Reshaping a minibinder against a RidA family protein

The surface that the binder covers on this actinomycete RidA family protein is largely helical. Glycine, alanine and a few larger hydrophobic residues line its middle, while loops and charged side chains border it. The binder, 93 residues long, meets it mainly with its second and third helices.

Target sequence: MTTRQTVEAAGEWGPKVGYSRAVRVGQHVHVAGTTSPGEGLEAQTRGALAIALGALAELGGTPEDVVRTRLYLTDVTQWEAAARAHGEIFGEIRPATTLLEVSKLIDADLLVELEVEAILP

Starting binder sequence: GRRRRIRIRIPLGEGMDKEQIREILRQLLALMEKLIESGKYSDKEKAAIRAVYAAFKSLEENEGFSAEDLRAEIKSLARFLYRAVGIEIEFDQ

This is the structural model for those sequences.
Amino acid sequence: MTTRQTVEAAGEWGPKVGYSRAVRVGQHVHVAGTTSPGEGLEAQTRGALAIALGALAELGGTPEDVVRTRLYLTDVTQWEAAARAHGEIFGEIRPATTLLEVSKLIDADLLVELEVEAILP
Amino acid sequence: GRRRRIRIRIPLGEGMDKEQIREILRQLLALMEKLIESGKYSDKEKAAIRAVYAAFKSLEENEGFSAEDLRAEIKSLARFLYRAVGIEIEFDQ
């Protein structure tokens, strides 16, 4: 029997949009798109990673369990700043990673949104 | 390794308003800086602490979250910090 566990989205939008901040089914954890305000892409990526990894930790995971990251940037020419923040956490873990450009994020001040997927022991 | 679990108690009561919680966030930011400067943590562990610092800073400046949401995020980040570095923040009610 496989149980489904969730972490609730902050604010009022989880129920209104119908999404969870993170979902675990068995060993698999999916963390929804995560952002963090901050001064520049590197700081925003650091903050978003910490927030996403907090949601993973609520469901029993650690960074070593992360198998997949996706980073969505508003300006891919700046990718190295996001990569530095990502590499500080994942430089030895080396999840499968996608980094690409999107035309907009939901707030104009946001430079990155990211997703995290993990497989727990 | 040589790193030991560190337990730190921080007041974070259900009755605190947003400004009281922001003051707690400022204390957490100062604590993160102290941990980074302590010399006790590896580069990898310091990276996690810096990431948590960035997230706490964004929460301290956040105007859209309720007090309940801020408390939940602080606890979530503390769980990450514990799993990644072994620092346990215990929140008093």

All structures and effects described here are computed, with each outcome judged at the predicted interface, and none is measured. Each design mutates the current lead, the best sequence up to that point, and is compared with it.

The first design changes A to S at position 51, in the binder's second helix. When binding is assessed, the variant is predicted to bind more strongly, and it becomes the current lead. Alanine only grazes the target's R46, G47, A50 and I89, whereas serine rests against R46 and A50. Its hydroxyl may fill a small gap without crowding the helices.

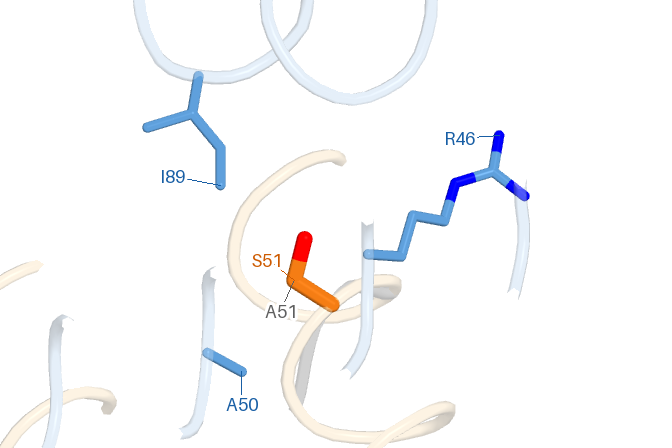
A to S at position 51 beside the target's R46, A50 and I89, with the old side chain gray, the new one orange and target residues blue. Here and below, any dashes link polar atoms that lie close in one sampled model; the text follows the consensus of the predictions, so the two can differ.

Once A to I at position 72 is in the sequence, predicted affinity is far lower. This third-helix alanine has no steady contact with the target, yet the isoleucine variant cannot be docked with confidence. The contacts do not explain the loss.

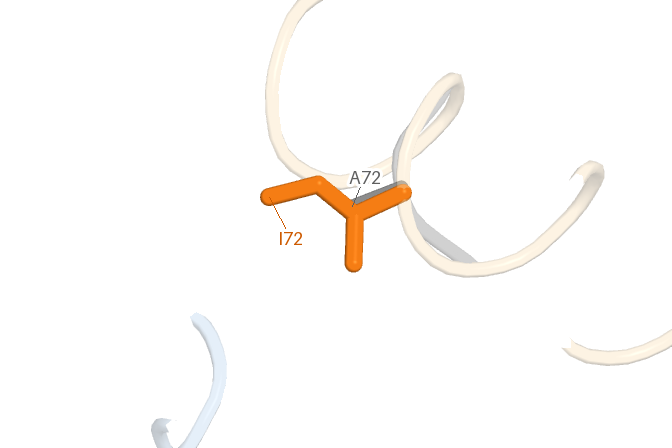
A to I at position 72, with no target residue close enough to be drawn.

Introduced into the current lead, K to Q at position 44 produces a predicted loss in binding. Lysine, in the second helix, forms a salt bridge with the target's E64; glutamine instead hydrogen bonds to the backbone of the target's I89. A neutral hydrogen bond seems a poor exchange for the charge pair.

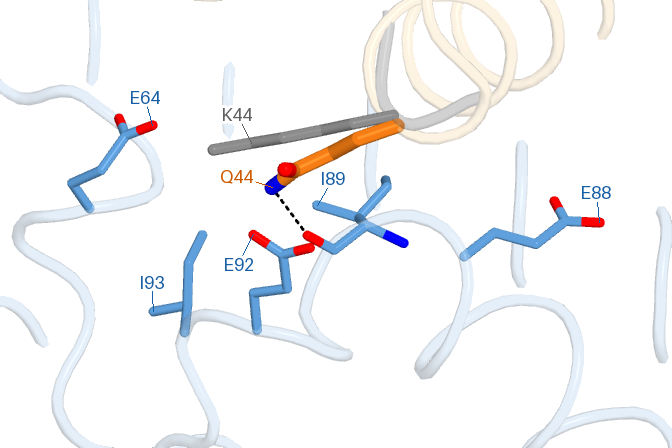
K to Q at position 44, with the target's E64, E88 and I89.

Together, K to L at position 44, S to I at position 51 and D to Y at position 69 are expected to leave the binder holding the target far less tightly. No reliable complex emerges. Leucine cannot pair with the target's E64, isoleucine adds bulk near its R46, and tyrosine displaces an aspartate that hydrogen bonds to its G11 backbone. Any of these could be responsible.

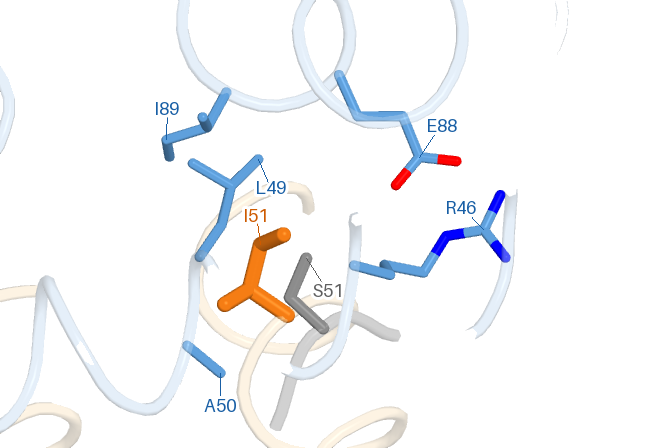
S to I at position 51, with the target's R46, L49 and A50.

The next design combines R to T at position 79, F to N at position 80 and R to K at position 83, all in the third helix. It is predicted to bind far more weakly, and its placement is uncertain. In the current lead, R79 lies along the target's A57 and E58, F80 covers A50, L53 and P63, and R83 hydrogen bonds to the backbone of G60 and G61. Putting polar asparagine on a hydrophobic patch is plausibly costly, though that mutation is not isolated.

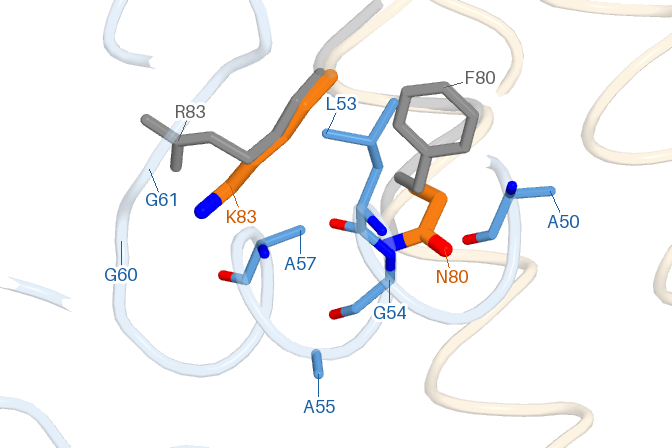
F to N at position 80 and R to K at position 83, laid onto the earlier pose near the target's A50, L53, G60 and G61.

With K to A at position 44, A to G at position 54 and L to I at position 77 in place, computed affinity falls steeply. The model finds no dependable arrangement. The mutations remove the charge facing the target's E64, take away a methyl group against its R46 and alter the branching over its A50 and I51. Glycine may also loosen the second helix, but the effects cannot be separated.

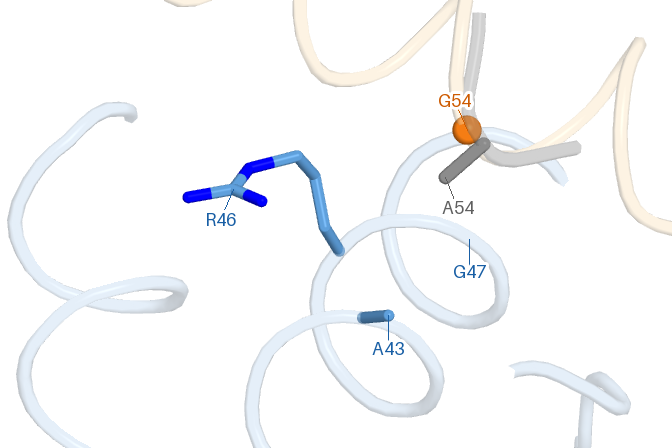
A to G at position 54, with the target's A43, R46 and G47.

On its own, L to Y at position 77 produces a large predicted loss in binding. This third-helix leucine sits on the target's A50 and I51, and with tyrosine the binding mode becomes doubtful. Since the isoleucine variant also fared badly, albeit with other mutations, the site may need leucine's particular shape.

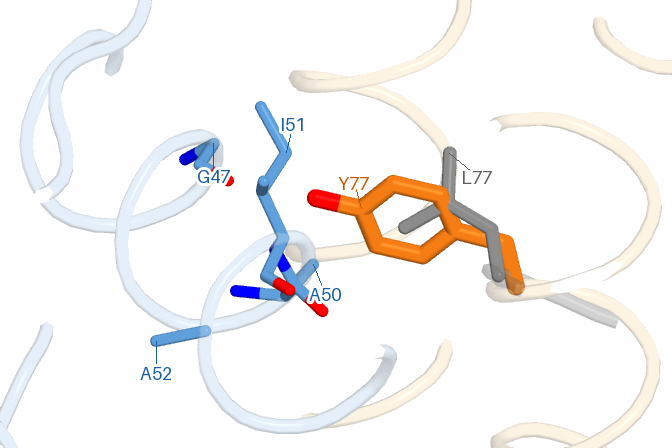
L to Y at position 77, laid onto the earlier pose near the target's G47, A50 and I51.

Pairing R to H at position 50 with A to Q at position 54 leaves the binder far less tightly bound in the prediction. Histidine still touches the target's R46 and eases the closeness of like charges there, but gives up arginine's salt bridge with E88. Glutamine spreads from the target's R46 onto A43 and G47. Elsewhere, the binder's A55 leaves the target's G47, and the binder's R83 loses its hydrogen bond to the G60 backbone. The missing bridge, the added bulk or both may unsettle the fit.

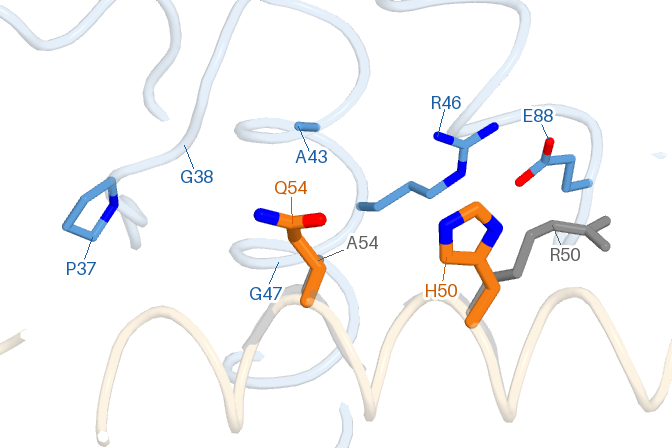
R to H at position 50 and A to Q at position 54, with the target's A43, R46, G47 and E88.

Assessed for binding, the variant with V to A at position 52 is predicted to be much weaker, and it has no trustworthy placement. Valine only brushes the target's A50, too little to explain the result. It may instead support the second helix within the binder's own fold.

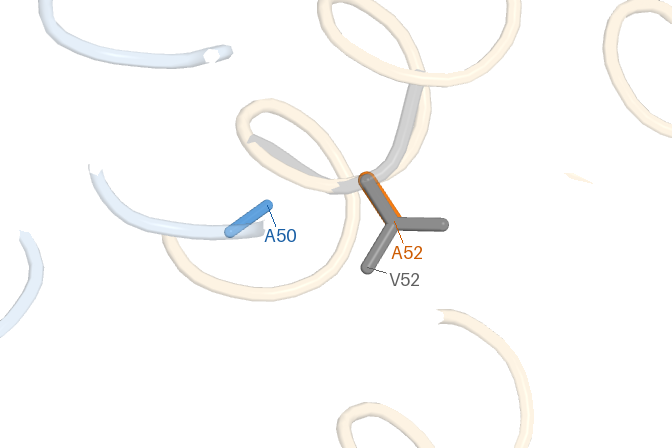
V to A at position 52, with the target's A50.

Once D to S at position 69 and F to M at position 80 are present, expected affinity is far lower. The complex is not modelled convincingly. The mutations affect opposite ends of the third helix's footprint, where aspartate meets the target's A10 and G11 and phenylalanine meets its A50, L53 and P63.

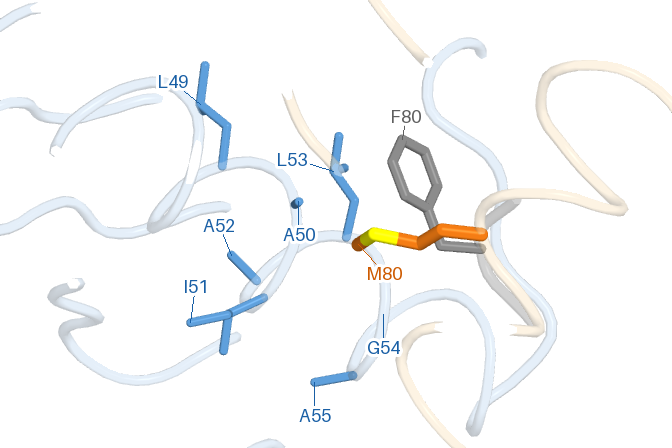
F to M at position 80, laid onto the earlier pose near the target's A50, L53 and G54.

Introducing D to E at position 69, again with F to M at position 80, produces a large computed loss in binding. Docking remains uncertain even though glutamate preserves the charge. Flexible methionine, common to both designs, may be a poor substitute for a flat ring, but position 69 could equally need aspartate's exact reach to the target's G11.

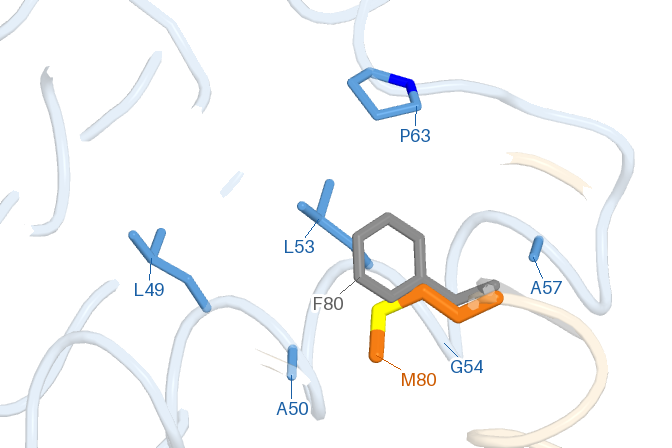
F to M at position 80, laid onto the earlier pose near the target's A50, L53 and P63.

Combined, S to D at position 66 and R to Q at position 83 are predicted to leave the binder more tightly bound, and both pass into the current lead. Loop position 66 makes no lasting target contact with either residue. Glutamine at 83 keeps contact with the target's A57 and T62 and the hydrogen bond to the G61 backbone, while letting go of G60. A shorter, neutral donor may suffice there, although the gain cannot be assigned to either mutation.

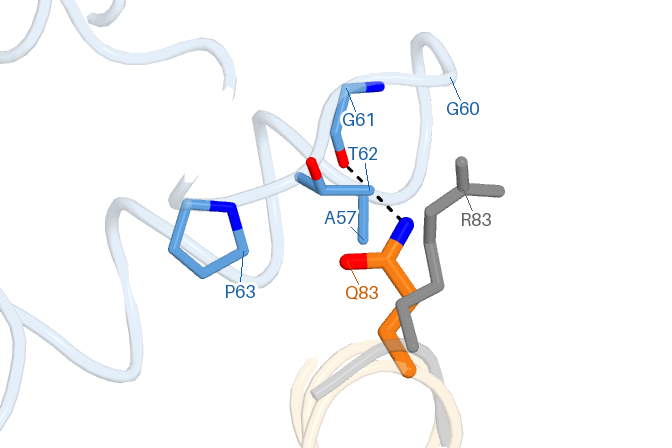
R to Q at position 83, with the target's A57, G60, G61 and T62.

The variant with S to A at position 58 is computed to bind far less strongly than the current lead. Serine, in the second helix, hydrogen bonds to the target's S36 and lies against P37. Alanine lacks the hydroxyl, and no settled complex is obtained, so the bond may matter in this particular sequence.

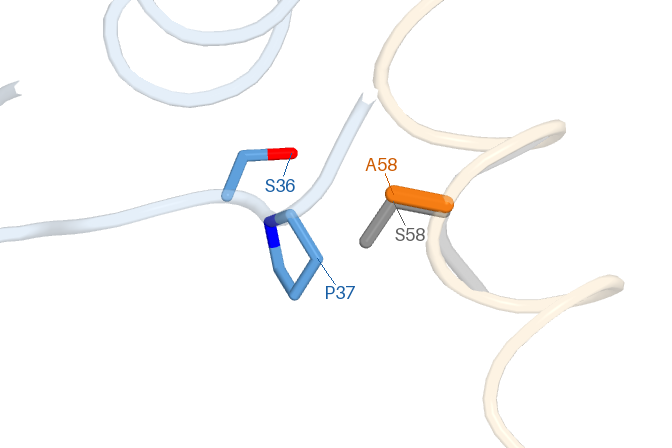
S to A at position 58, laid onto the earlier pose near the target's S36 and P37.

With S to W at position 51 and S to V at position 58, predicted affinity is much lower. The binder's position cannot be fixed reliably. Tryptophan may be too large for the space beside the target's R46, and valine cannot hydrogen bond to its S36, though neither effect is tested separately.

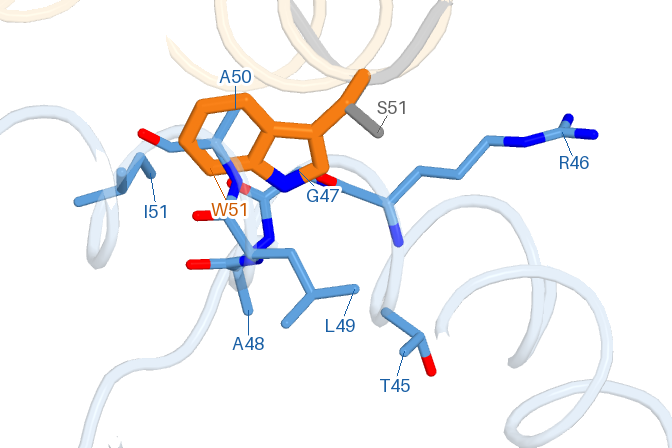
S to W at position 51, laid onto the earlier pose near the target's R46, G47 and A50.

In the current lead, R to A at position 79 produces a modelled loss in binding. Arginine stretches across the target's A57 and E58, while alanine scarcely reaches A57. The binder's Q83 also loses its hydrogen bond to the target's G61 backbone, suggesting that the long side chain steadies this end of the helix.

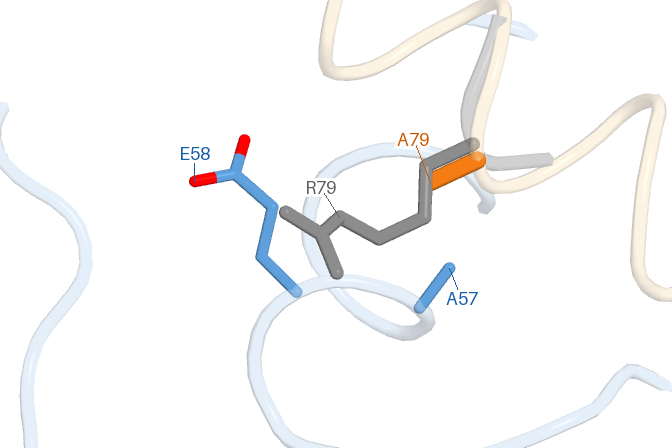
R to A at position 79, with the target's A57 and E58.

Jointly, A to V at position 55, F to W at position 65 and D to E at position 69 are expected to leave binding far weaker. No credible pose results. All enlarge residues already touching the target: A55 at its G47 and I51, and F65 and D69 at its A10 loop. Crowding is a reasonable inference, but its location is unknown.

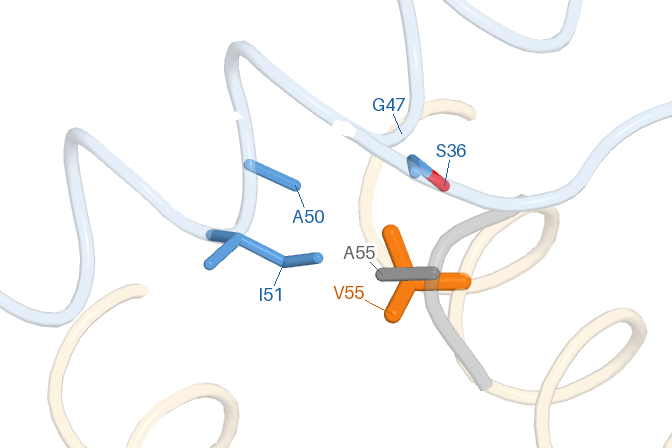
A to V at position 55, with the target's G47, A50 and I51.

Another design brings together S to A at position 58, G to K at position 64 and A to I at position 72. It is predicted to bind more strongly and becomes the current lead. Alanine retains contact with the target's P37 without the bond to S36, the loop lysine just reaches the target's D107, and isoleucine makes no steady target contact. The binder's E73 gains contact with the target's A10, while the binder's A55 loses I51 and its S76 loses a hydrogen bond to R21. The mutations at 58 and 72 each fared very badly alone, and the contacts do not explain the reversal. The combination may seat the binder differently.

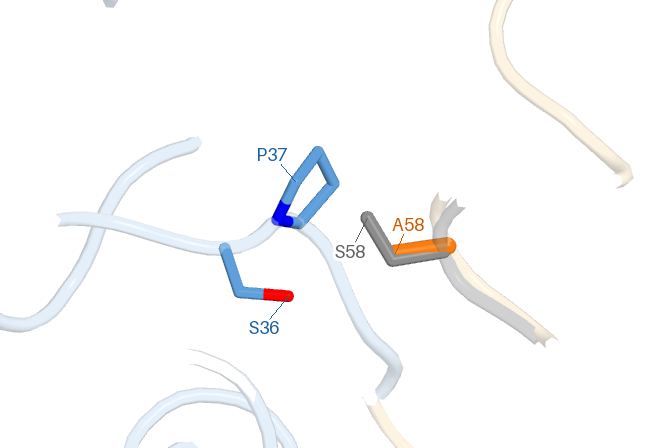
S to A at position 58, with the target's S36 and P37.

This last design is the best overall, with a confidently modelled interface and far stronger predicted binding than the start. It carries the new residues S51, A58, K64, D66, I72 and Q83.

Final binder sequence: GRRRRIRIRIPLGEGMDKEQIREILRQLLALMEKLIESGKYSDKEKAAIRSVYAAFKALEENEKFDAEDLRIEIKSLARFLYQAVGIEIEFDQ

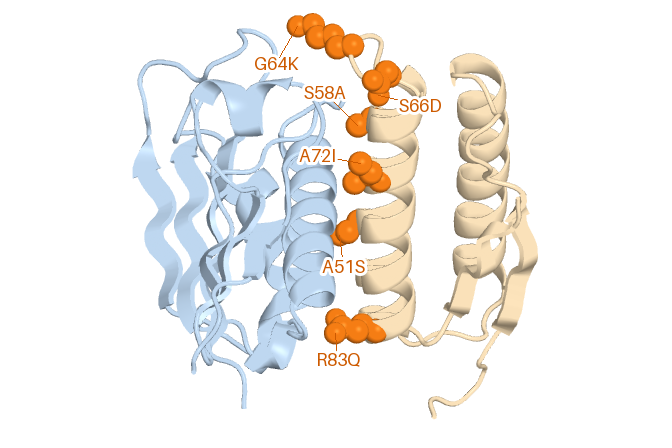
The final complex, with the target pale blue, the binder pale orange and side chains that differ from the start as orange spheres.

The predictions favor small binder residues at 51, 54 and 55 against the target's R46 and G47, with serine preferred at 51. Beside them, L77 and F80 supply hydrophobic cover for the target's A50, I51, L53 and P63. Around this center, positive K44, R50 and R79 pair with the target's E64, E88 and E58, and the binder's E73 pairs with the target's R21. The binder's D69, S76 and Q83 hydrogen bond to the target backbone at G11, G54 and G61, and its F65 rests on the A10 loop.

The predictions disfavor added bulk at the center, removal of the bordering positive charges and trimming of the binder's V52, although much of this evidence comes from combined mutations. They favor A58 and I72 only as introduced here, together and with K64.